# Nanobody design against a bacterial UPF0033 domain

The target is a bacterial UPF0033 domain-containing protein, and the binder is a nanobody.

Target sequence: MGLAGCKIDSVVDITGKICPYTVMEVRDALKGIETGQVLEVITDYKPAATESIPNFCQKKKYPVEVIENSDATFRLLIKKEE

Starting nanobody: EVQLVESGGGLVQPGGSLRLSCAASGYSDGPDWQGWYRQAPGKGREFVAAIFSSGGIHYADSVKGRFTISRDNSKNTVYLQMNSLRAEDTAVYYCAAFSFDYDTGLYWGQGTQVTVSS

Predicted structure:
Amino acid sequence: MGLAGCKIDSVVDITGKICPYTVMEVRDALKGIETGQVLEVITDYKPAATESIPNFCQKKKYPVEVIENSDATFRLLIKKEE
Amino acid sequence: EVQLVESGGGLVQPGGSLRLSCAASGYSDGPDWQGWYRQAPGKGREFVAAIFSSGGIHYADSVKGRFTISRDNSKNTVYLQMNSLRAEDTAVYYCAAFSFDYDTGLYWGQGTQVTVSS
């Protein structure tokens, strides 16, 4: 799914956090947006970006796109579904 | 009631091995994530290793190649095989678990002491 062109409705920056607090912050941020809205997550912790947050999204059936920046930080775009 | 019970800690010489266990009970479908943290005297808790029920495994850089995490899903039990132990591995090792459910928080065990000394 290509989420990169979508309007970003909320941003959460979890830089400096490690598992499992990374995915817990994402879960809490998604409570604050409406179904169909897109959350951007910013993190510098690769296991969260490539494993824990995508696994959470897969279980919730939320589309997710992971973007690795040139400075080894990550953006994740998550669409909240019903 | 969710409970995590660690076992397997002890005193070992440098270069030795220990196997820690963490049994989780009280989850109807088991936790989605189980992991190990450790806390050395005067320091904060440090991530060691984790495993997702989906099979994803993660290690701290300081333990890669020496520690192996595994899970017996039928028993909701996670194991940490610790090889080539060093003095800096001395710590209380804590098991942690959580589920992705809205109302489920992070649960911690009481800890098991690992001491690596000559």

The site combines helical target residues, including Pro20, Val23, Arg27, Ser52, Phe56 and Lys59, with loop residues Ile18, Cys19 and Tyr45. Numbering is sequential along each chain, not by an antibody scheme. All structures and outcomes here are computed predictions, untested by experiment. Each design mutates the current lead, the best nanobody so far, and is compared with it.

## Threonine 104 to glycine

Binder Thr104, in CDR3, hydrogen-bonds through its backbone to target Arg27. With glycine, predicted affinity rises, and this design becomes the current lead. The bond survives, and binder Ser99 and Tyr102 now also engage Arg27. Glycine's flexibility probably helps the loop settle around the arginine.

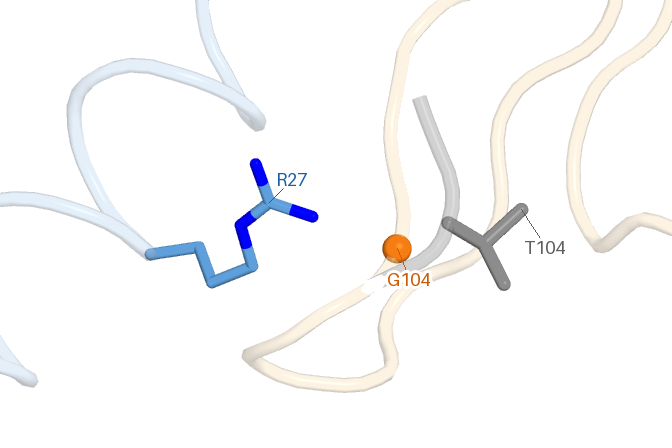
Threonine 104 to glycine beside target Arg27, with the old side chain gray, the new residue orange and the target blue. The close-ups each come from a single predicted structure, whose polar contacts are dashed; a bond that most other predictions lack is treated as absent in the text.

## Aspartate 101 to glutamate

The backbone of binder Asp101, in CDR3, also bonds to target Arg27. Glutamate is predicted to impair binding and is dropped. It makes no stable contact, and binder Ser99 and Tyr102 lose contacts with Arg27, suggesting that the longer side chain unsettles the loop.

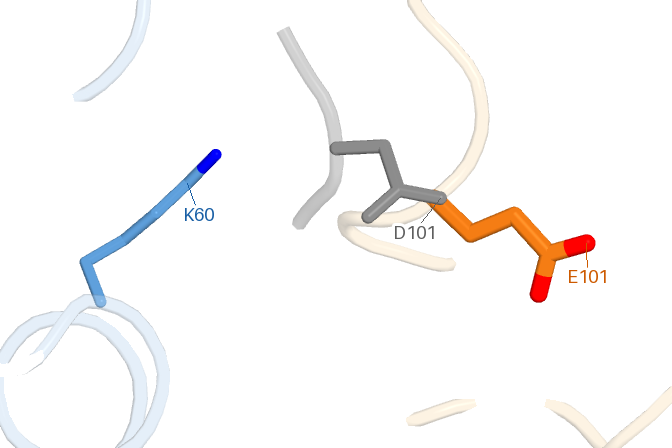
Aspartate 101 to glutamate, with target Lys60.

## Phenylalanine 98 to alanine, phenylalanine 100 to aspartate

In the binder's CDR3, Phe98 covers target Pro20, Val23, Met24 and Arg27, while Phe100 meets Val23, Asn55, Phe56 and Lys59. The double mutant is expected to be a much weaker binder. No reliable pose emerges, plausibly because so much nonpolar surface disappears at once.

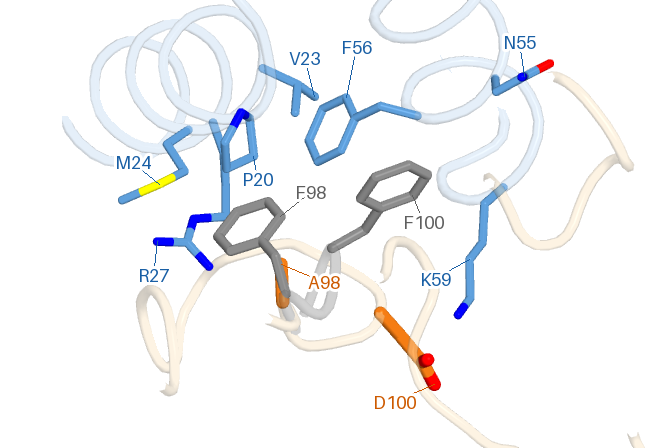
Phenylalanine 98 to alanine and phenylalanine 100 to aspartate, overlaid on the earlier pose, with target Pro20, Val23, Arg27 and Phe56.

## Tyrosine 102 to glutamine, leucine 106 to phenylalanine

Binder Tyr102 lies along target Arg27, Leu30, Lys31 and Lys60 and hydrogen-bonds to Tyr62. Binder Leu106, late in CDR3, touches target Pro20, Tyr21 and Met24. Predicted affinity falls, so the lead stands. The pose is too uncertain to show which mutation is responsible.

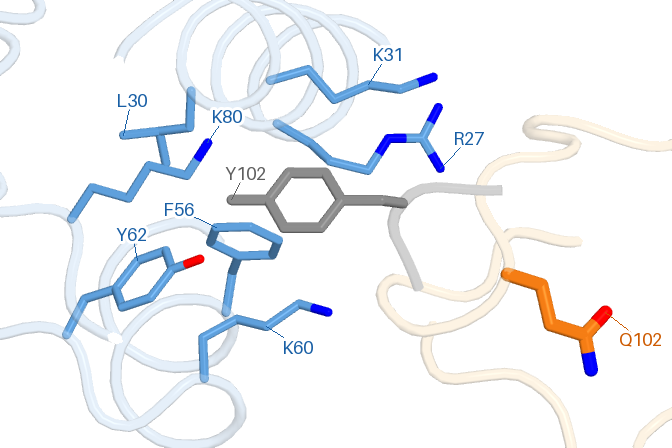
Tyrosine 102 to glutamine, overlaid on the earlier pose, with target Arg27, Leu30, Lys31 and Tyr62.

## Phenylalanine 52 to tryptophan, phenylalanine 100 to glutamate

Binder Phe52, in CDR2, touches only target Ser52, while binder Phe100 rests against Lys59 and its neighbours. The modelled interaction gets much stronger, and both mutations enter the current lead. The larger Trp52 additionally reaches target Cys19 and Val23. Glu100 still contacts Val23 and Phe56 and forms a salt bridge with Lys59. Broader packing and charge pairing may both contribute.

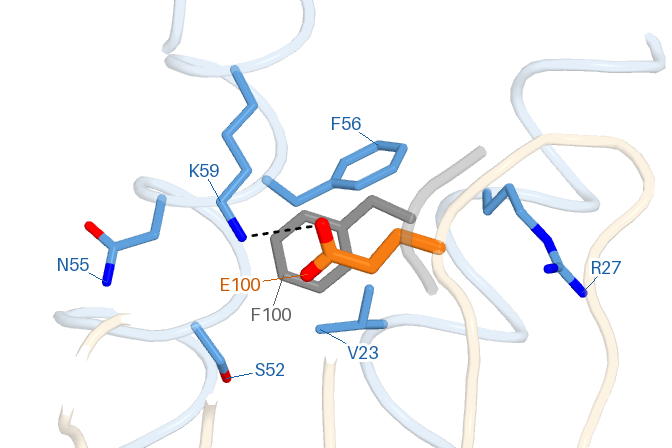
Phenylalanine 100 to glutamate, with target Val23, Phe56 and Lys59.

## Tryptophan 33 to methionine

Binder Trp33, in CDR1, sits against target Cys19 and Pro20. Methionine is predicted to be deleterious and is not kept. It touches the same residues, but a flexible chain probably covers them less well than a broad, rigid ring system.

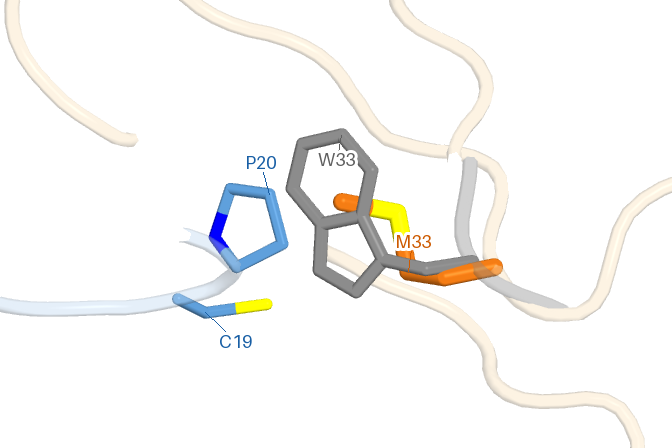
Tryptophan 33 to methionine, with target Cys19 and Pro20.

## Tryptophan 33 to phenylalanine, glutamate 100 to tyrosine

These mutations replace the binder's tryptophan on target Cys19 and Pro20 and its glutamate paired with Lys59. Predicted affinity falls sharply, leaving the lead unchanged. Phe33 keeps the same partners, and Tyr100 lies against target Val23, Phe56 and Lys59 but cannot form a salt bridge. The smaller ring, the lost charge or both could be responsible.

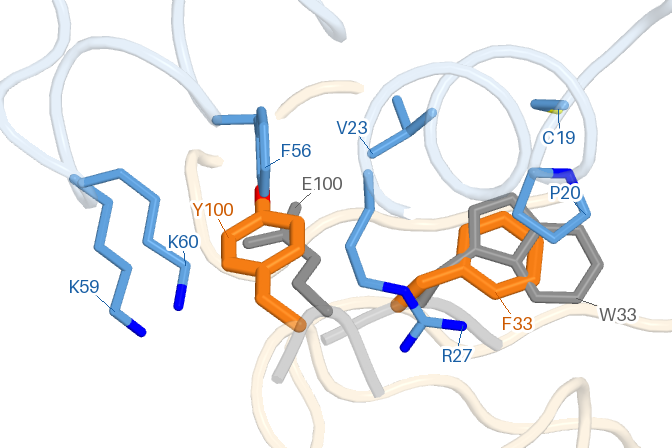
Tryptophan 33 to phenylalanine and glutamate 100 to tyrosine, with target Cys19, Pro20, Phe56 and Lys59.

## Histidine 58 to tyrosine

Binder His58, in CDR2, leans on target Pro47. Tyrosine is predicted to be neutral, and histidine stays. The new ring keeps that contact and adds a hydrogen bond to target Glu51, which perhaps only replaces bonds to water.

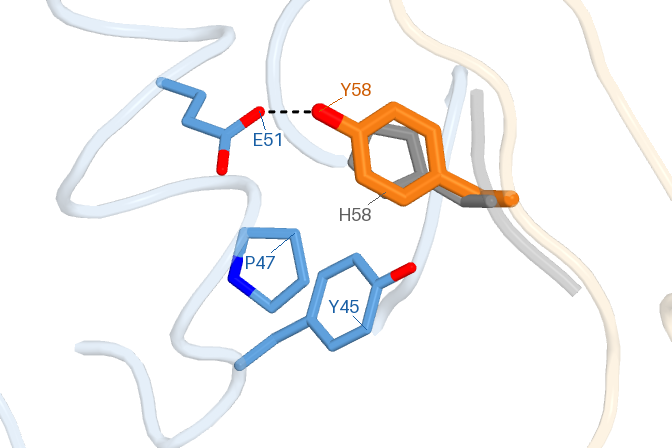
Histidine 58 to tyrosine, with target Tyr45, Pro47 and Glu51.

## Tryptophan 33 to tyrosine

The binder's tryptophan on target Cys19 and Pro20 is exchanged for a smaller, polar aromatic. The modelled interaction gets much weaker, so Trp33 remains. Tyr33 reaches both residues, but binder Phe47 and Trp52 lose Cys19, and Phe98 loses Val23. Tryptophan's bulk may hold the surrounding aromatics in position.

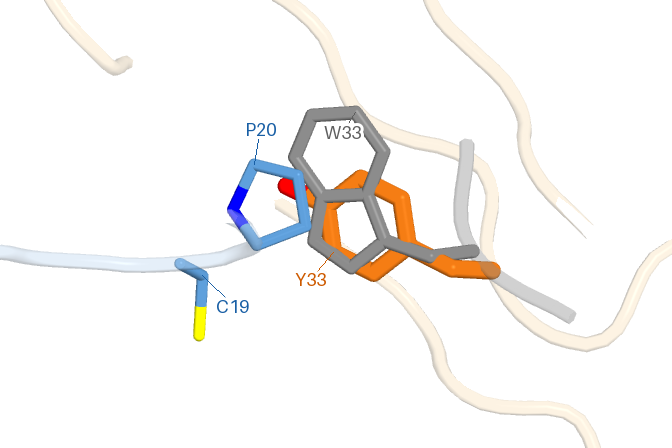
Tryptophan 33 to tyrosine, with target Cys19 and Pro20.

## Serine 99 to tyrosine, tyrosine 102 to histidine

Binder Ser99 makes a backbone hydrogen bond to target Arg27, and binder Tyr102 contacts Arg27, Leu30, Lys31 and Tyr62. The pair is predicted to be beneficial and joins the current lead. Tyr99 only grazes Arg27, but the backbones of binder His102 and Glu100 now bond to it, and Asp103 gains a salt bridge with target Lys31. The gain seems to come from a rearranged loop and cannot be assigned to either mutation.

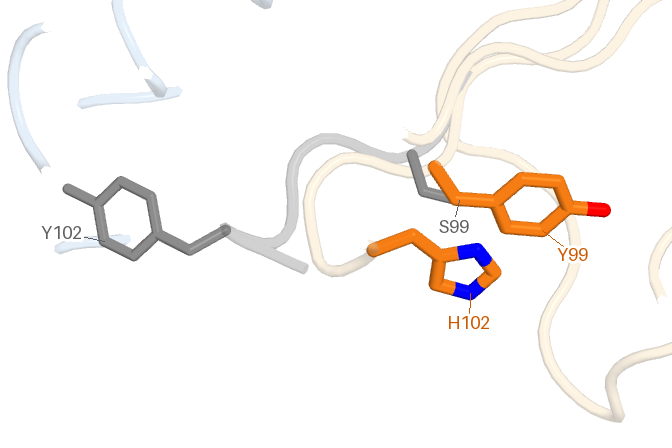
Serine 99 to tyrosine and tyrosine 102 to histidine, with the old binder overlaid on the new pose and no target residue close enough to draw.

## Phenylalanine 98 to leucine, glycine 104 to tryptophan

Binder Phe98 spans target Pro20, Val23, Met24 and Arg27, and Gly104 offers Arg27 its backbone. This design is expected to be a far weaker binder and is set aside. Leu98 retains only Pro20 and Met24. Trp104 reaches target Val23, Phe56, Lys59 and Lys60, yet binder Trp52 loses Cys19 and Pro20. The added bulk may disturb the central packing.

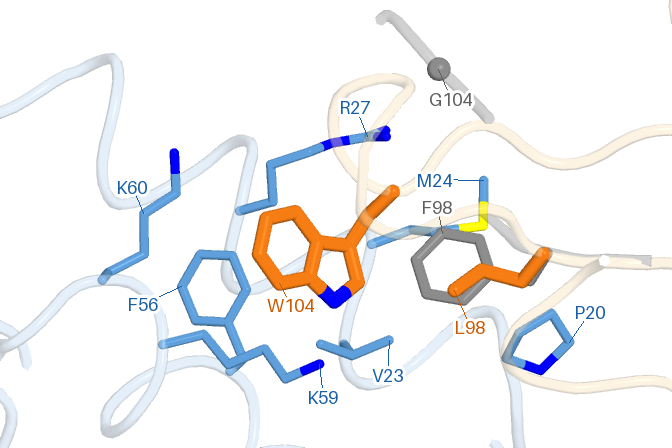
Phenylalanine 98 to leucine and glycine 104 to tryptophan, with the old binder overlaid on the new pose, near target Pro20, Val23 and Phe56.

## Tryptophan 52 to phenylalanine, glycine 104 to asparagine

Binder Trp52 covers target Cys19, Pro20 and Val23 and hydrogen-bonds to Ser52, while Gly104 bonds to Arg27. Predicted affinity falls, and neither mutation is kept. Phe52 touches only Ser52. Asn104 preserves the backbone bond, but binder Asp103 loses target Lys31. Reduced packing and an altered loop are both plausible causes.

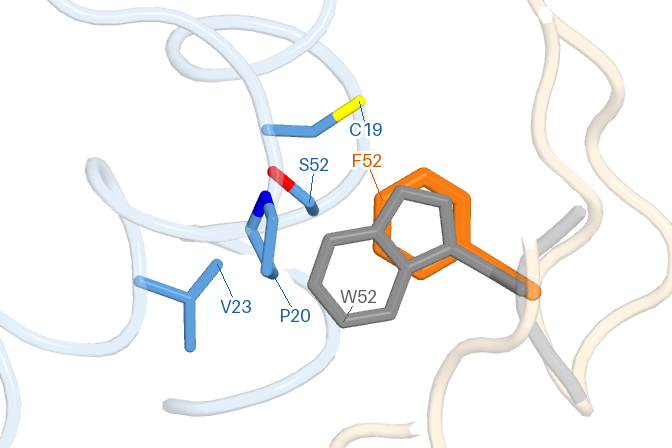
Tryptophan 52 to phenylalanine, with target Cys19, Pro20, Val23 and Ser52.

## Glycine 104 to threonine, leucine 106 to methionine

Binder Gly104 bonds to target Arg27, and Leu106 rests on Pro20, Tyr21 and Met24. Together the mutations are predicted to impair binding, so the lead holds. Thr104 keeps the bond, while Met106 misses target Met24. Threonine's earlier showing against glycine suggests that it bears part of the cost.

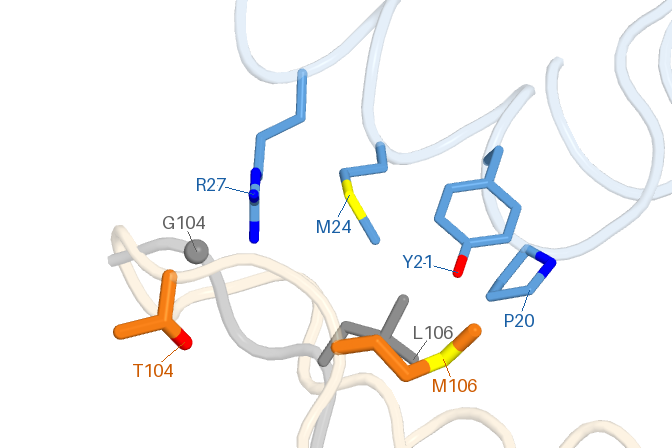
Glycine 104 to threonine and leucine 106 to methionine, with target Pro20, Tyr21, Met24 and Arg27.

## Tryptophan 52 to phenylalanine, phenylalanine 98 to tyrosine

Binder Trp52 and Phe98 both contact target Pro20 and Val23. The modelled interaction gets far weaker, and the pair is discarded. Phe52 loses those residues, Tyr98 loses target Arg27, and binder Glu100 trades its Lys59 salt bridge for one with Arg27. A smaller ring and an added hydroxyl probably suit this nonpolar patch poorly.

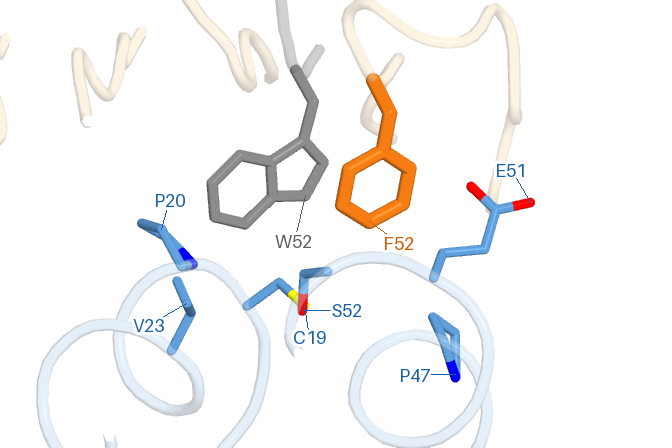
Tryptophan 52 to phenylalanine, with target Cys19, Pro20, Val23 and Ser52.

## Phenylalanine 98 to leucine, tyrosine 99 to leucine

Binder Phe98 lies along the target helix from Pro20 to Arg27, whereas Tyr99 merely brushes Arg27. Predicted affinity falls steeply, and both rings stay. No dependable pose is found. Losing Phe98 is the likelier cause given its contacts, though Tyr99 could help shape the loop.

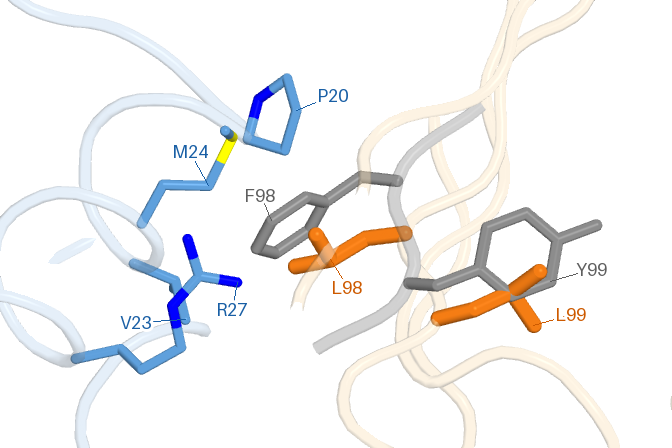
Phenylalanine 98 to leucine and tyrosine 99 to leucine, with target Pro20, Val23, Met24 and Arg27.

## Glutamate 100 to phenylalanine

Binder Glu100 pairs with target Lys59, touches Phe56 and bonds through its backbone to Arg27. Restoring phenylalanine is predicted to be strongly deleterious, so glutamate remains. The ring contacts Val23, Phe56 and Lys59 and the backbone bond persists, but the salt bridge is gone. As the only mutation here, it suggests that glutamate's charge outweighs aromatic packing.

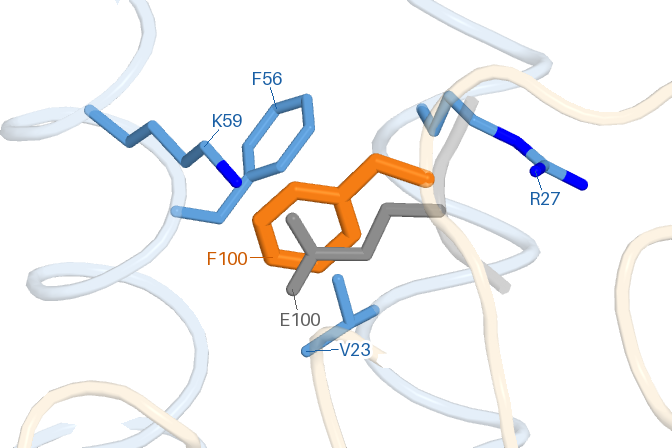
Glutamate 100 to phenylalanine, with target Val23, Arg27, Phe56 and Lys59.

## Glycine 104 to leucine

Binder Gly104 contributes a backbone bond to target Arg27. With leucine, the design is expected to be a weaker binder and is not adopted. That bond holds, but binder His102 loses its own bond to Arg27, again suggesting that a side chain here distorts the loop.

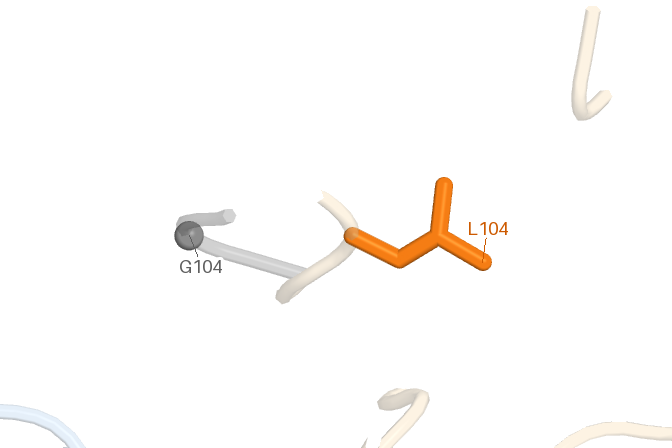
Glycine 104 to leucine, with the old binder overlaid on the new pose and no target residue close enough to draw.

## Aspartate 103 to glutamate, leucine 106 to isoleucine

Binder Asp103 forms a salt bridge with target Lys31, and Leu106 touches Pro20, Tyr21 and Met24. The modelled interaction gets weaker, and the lead is retained. Glu103 hardly reaches Lys31, and Ile106 loses Met24. Side-chain length and branching may matter even when the chemistry is conserved.

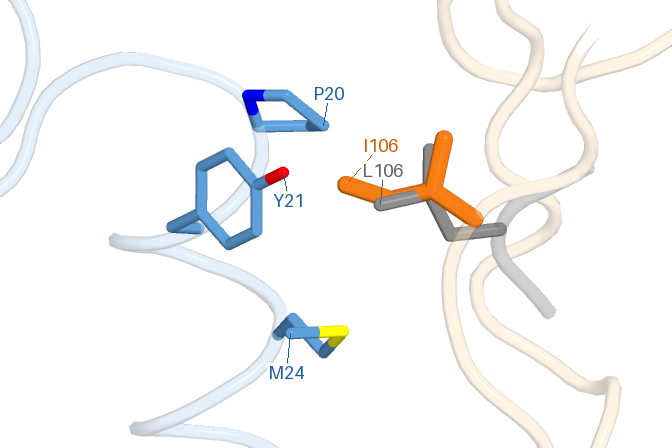
Leucine 106 to isoleucine, with target Pro20, Tyr21 and Met24.

## What the target wants from a binder

The best design carries Trp52, Tyr99, Glu100, His102 and Gly104. Its interface is confidently modelled, and its predicted affinity is far above the starting nanobody's.

Final sequence: EVQLVESGGGLVQPGGSLRLSCAASGYSDGPDWQGWYRQAPGKGREFVAAIWSSGGIHYADSVKGRFTISRDNSKNTVYLQMNSLRAEDTAVYYCAAFYEDHDGGLYWGQGTQVTVSS

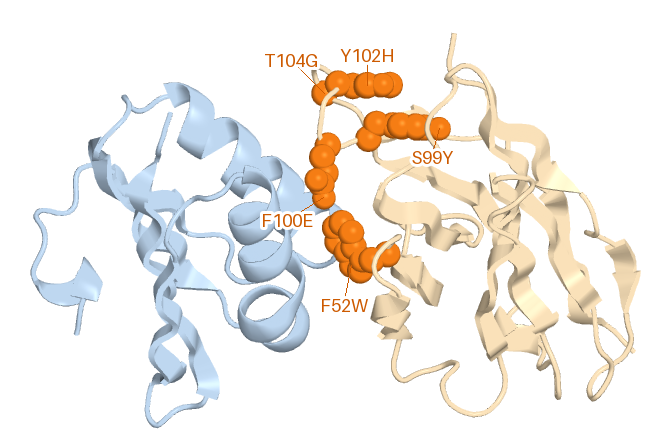
The final complex, with the target pale blue, the binder pale orange and the mutated side chains as orange spheres.

The predictions favor large aromatics over target Cys19, Pro20, Val23 and Met24, supplied by binder Trp33, Trp52 and Phe98, with Leu106 alongside. The evidence is clearest for Trp33, since the others are mutated only in pairs. The binder's framework completes this patch, with Phe47 on target Ile18 and Cys19, and Tyr37 bonding to the Cys19 backbone. Binder position 58 accepts histidine or tyrosine.

Around this patch, the predictions favor acids facing the target's lysines: binder Glu100 and Asp32 with Lys59, Asp101 with Lys60, and Asp103 with Lys31. Target Arg27 is held by the CDR3 backbone, apparently best with glycine at binder position 104.

The models argue against shrinking the central aromatics, lengthening the CDR3 aspartates, replacing Glu100 with a ring, or adding a side chain at position 104.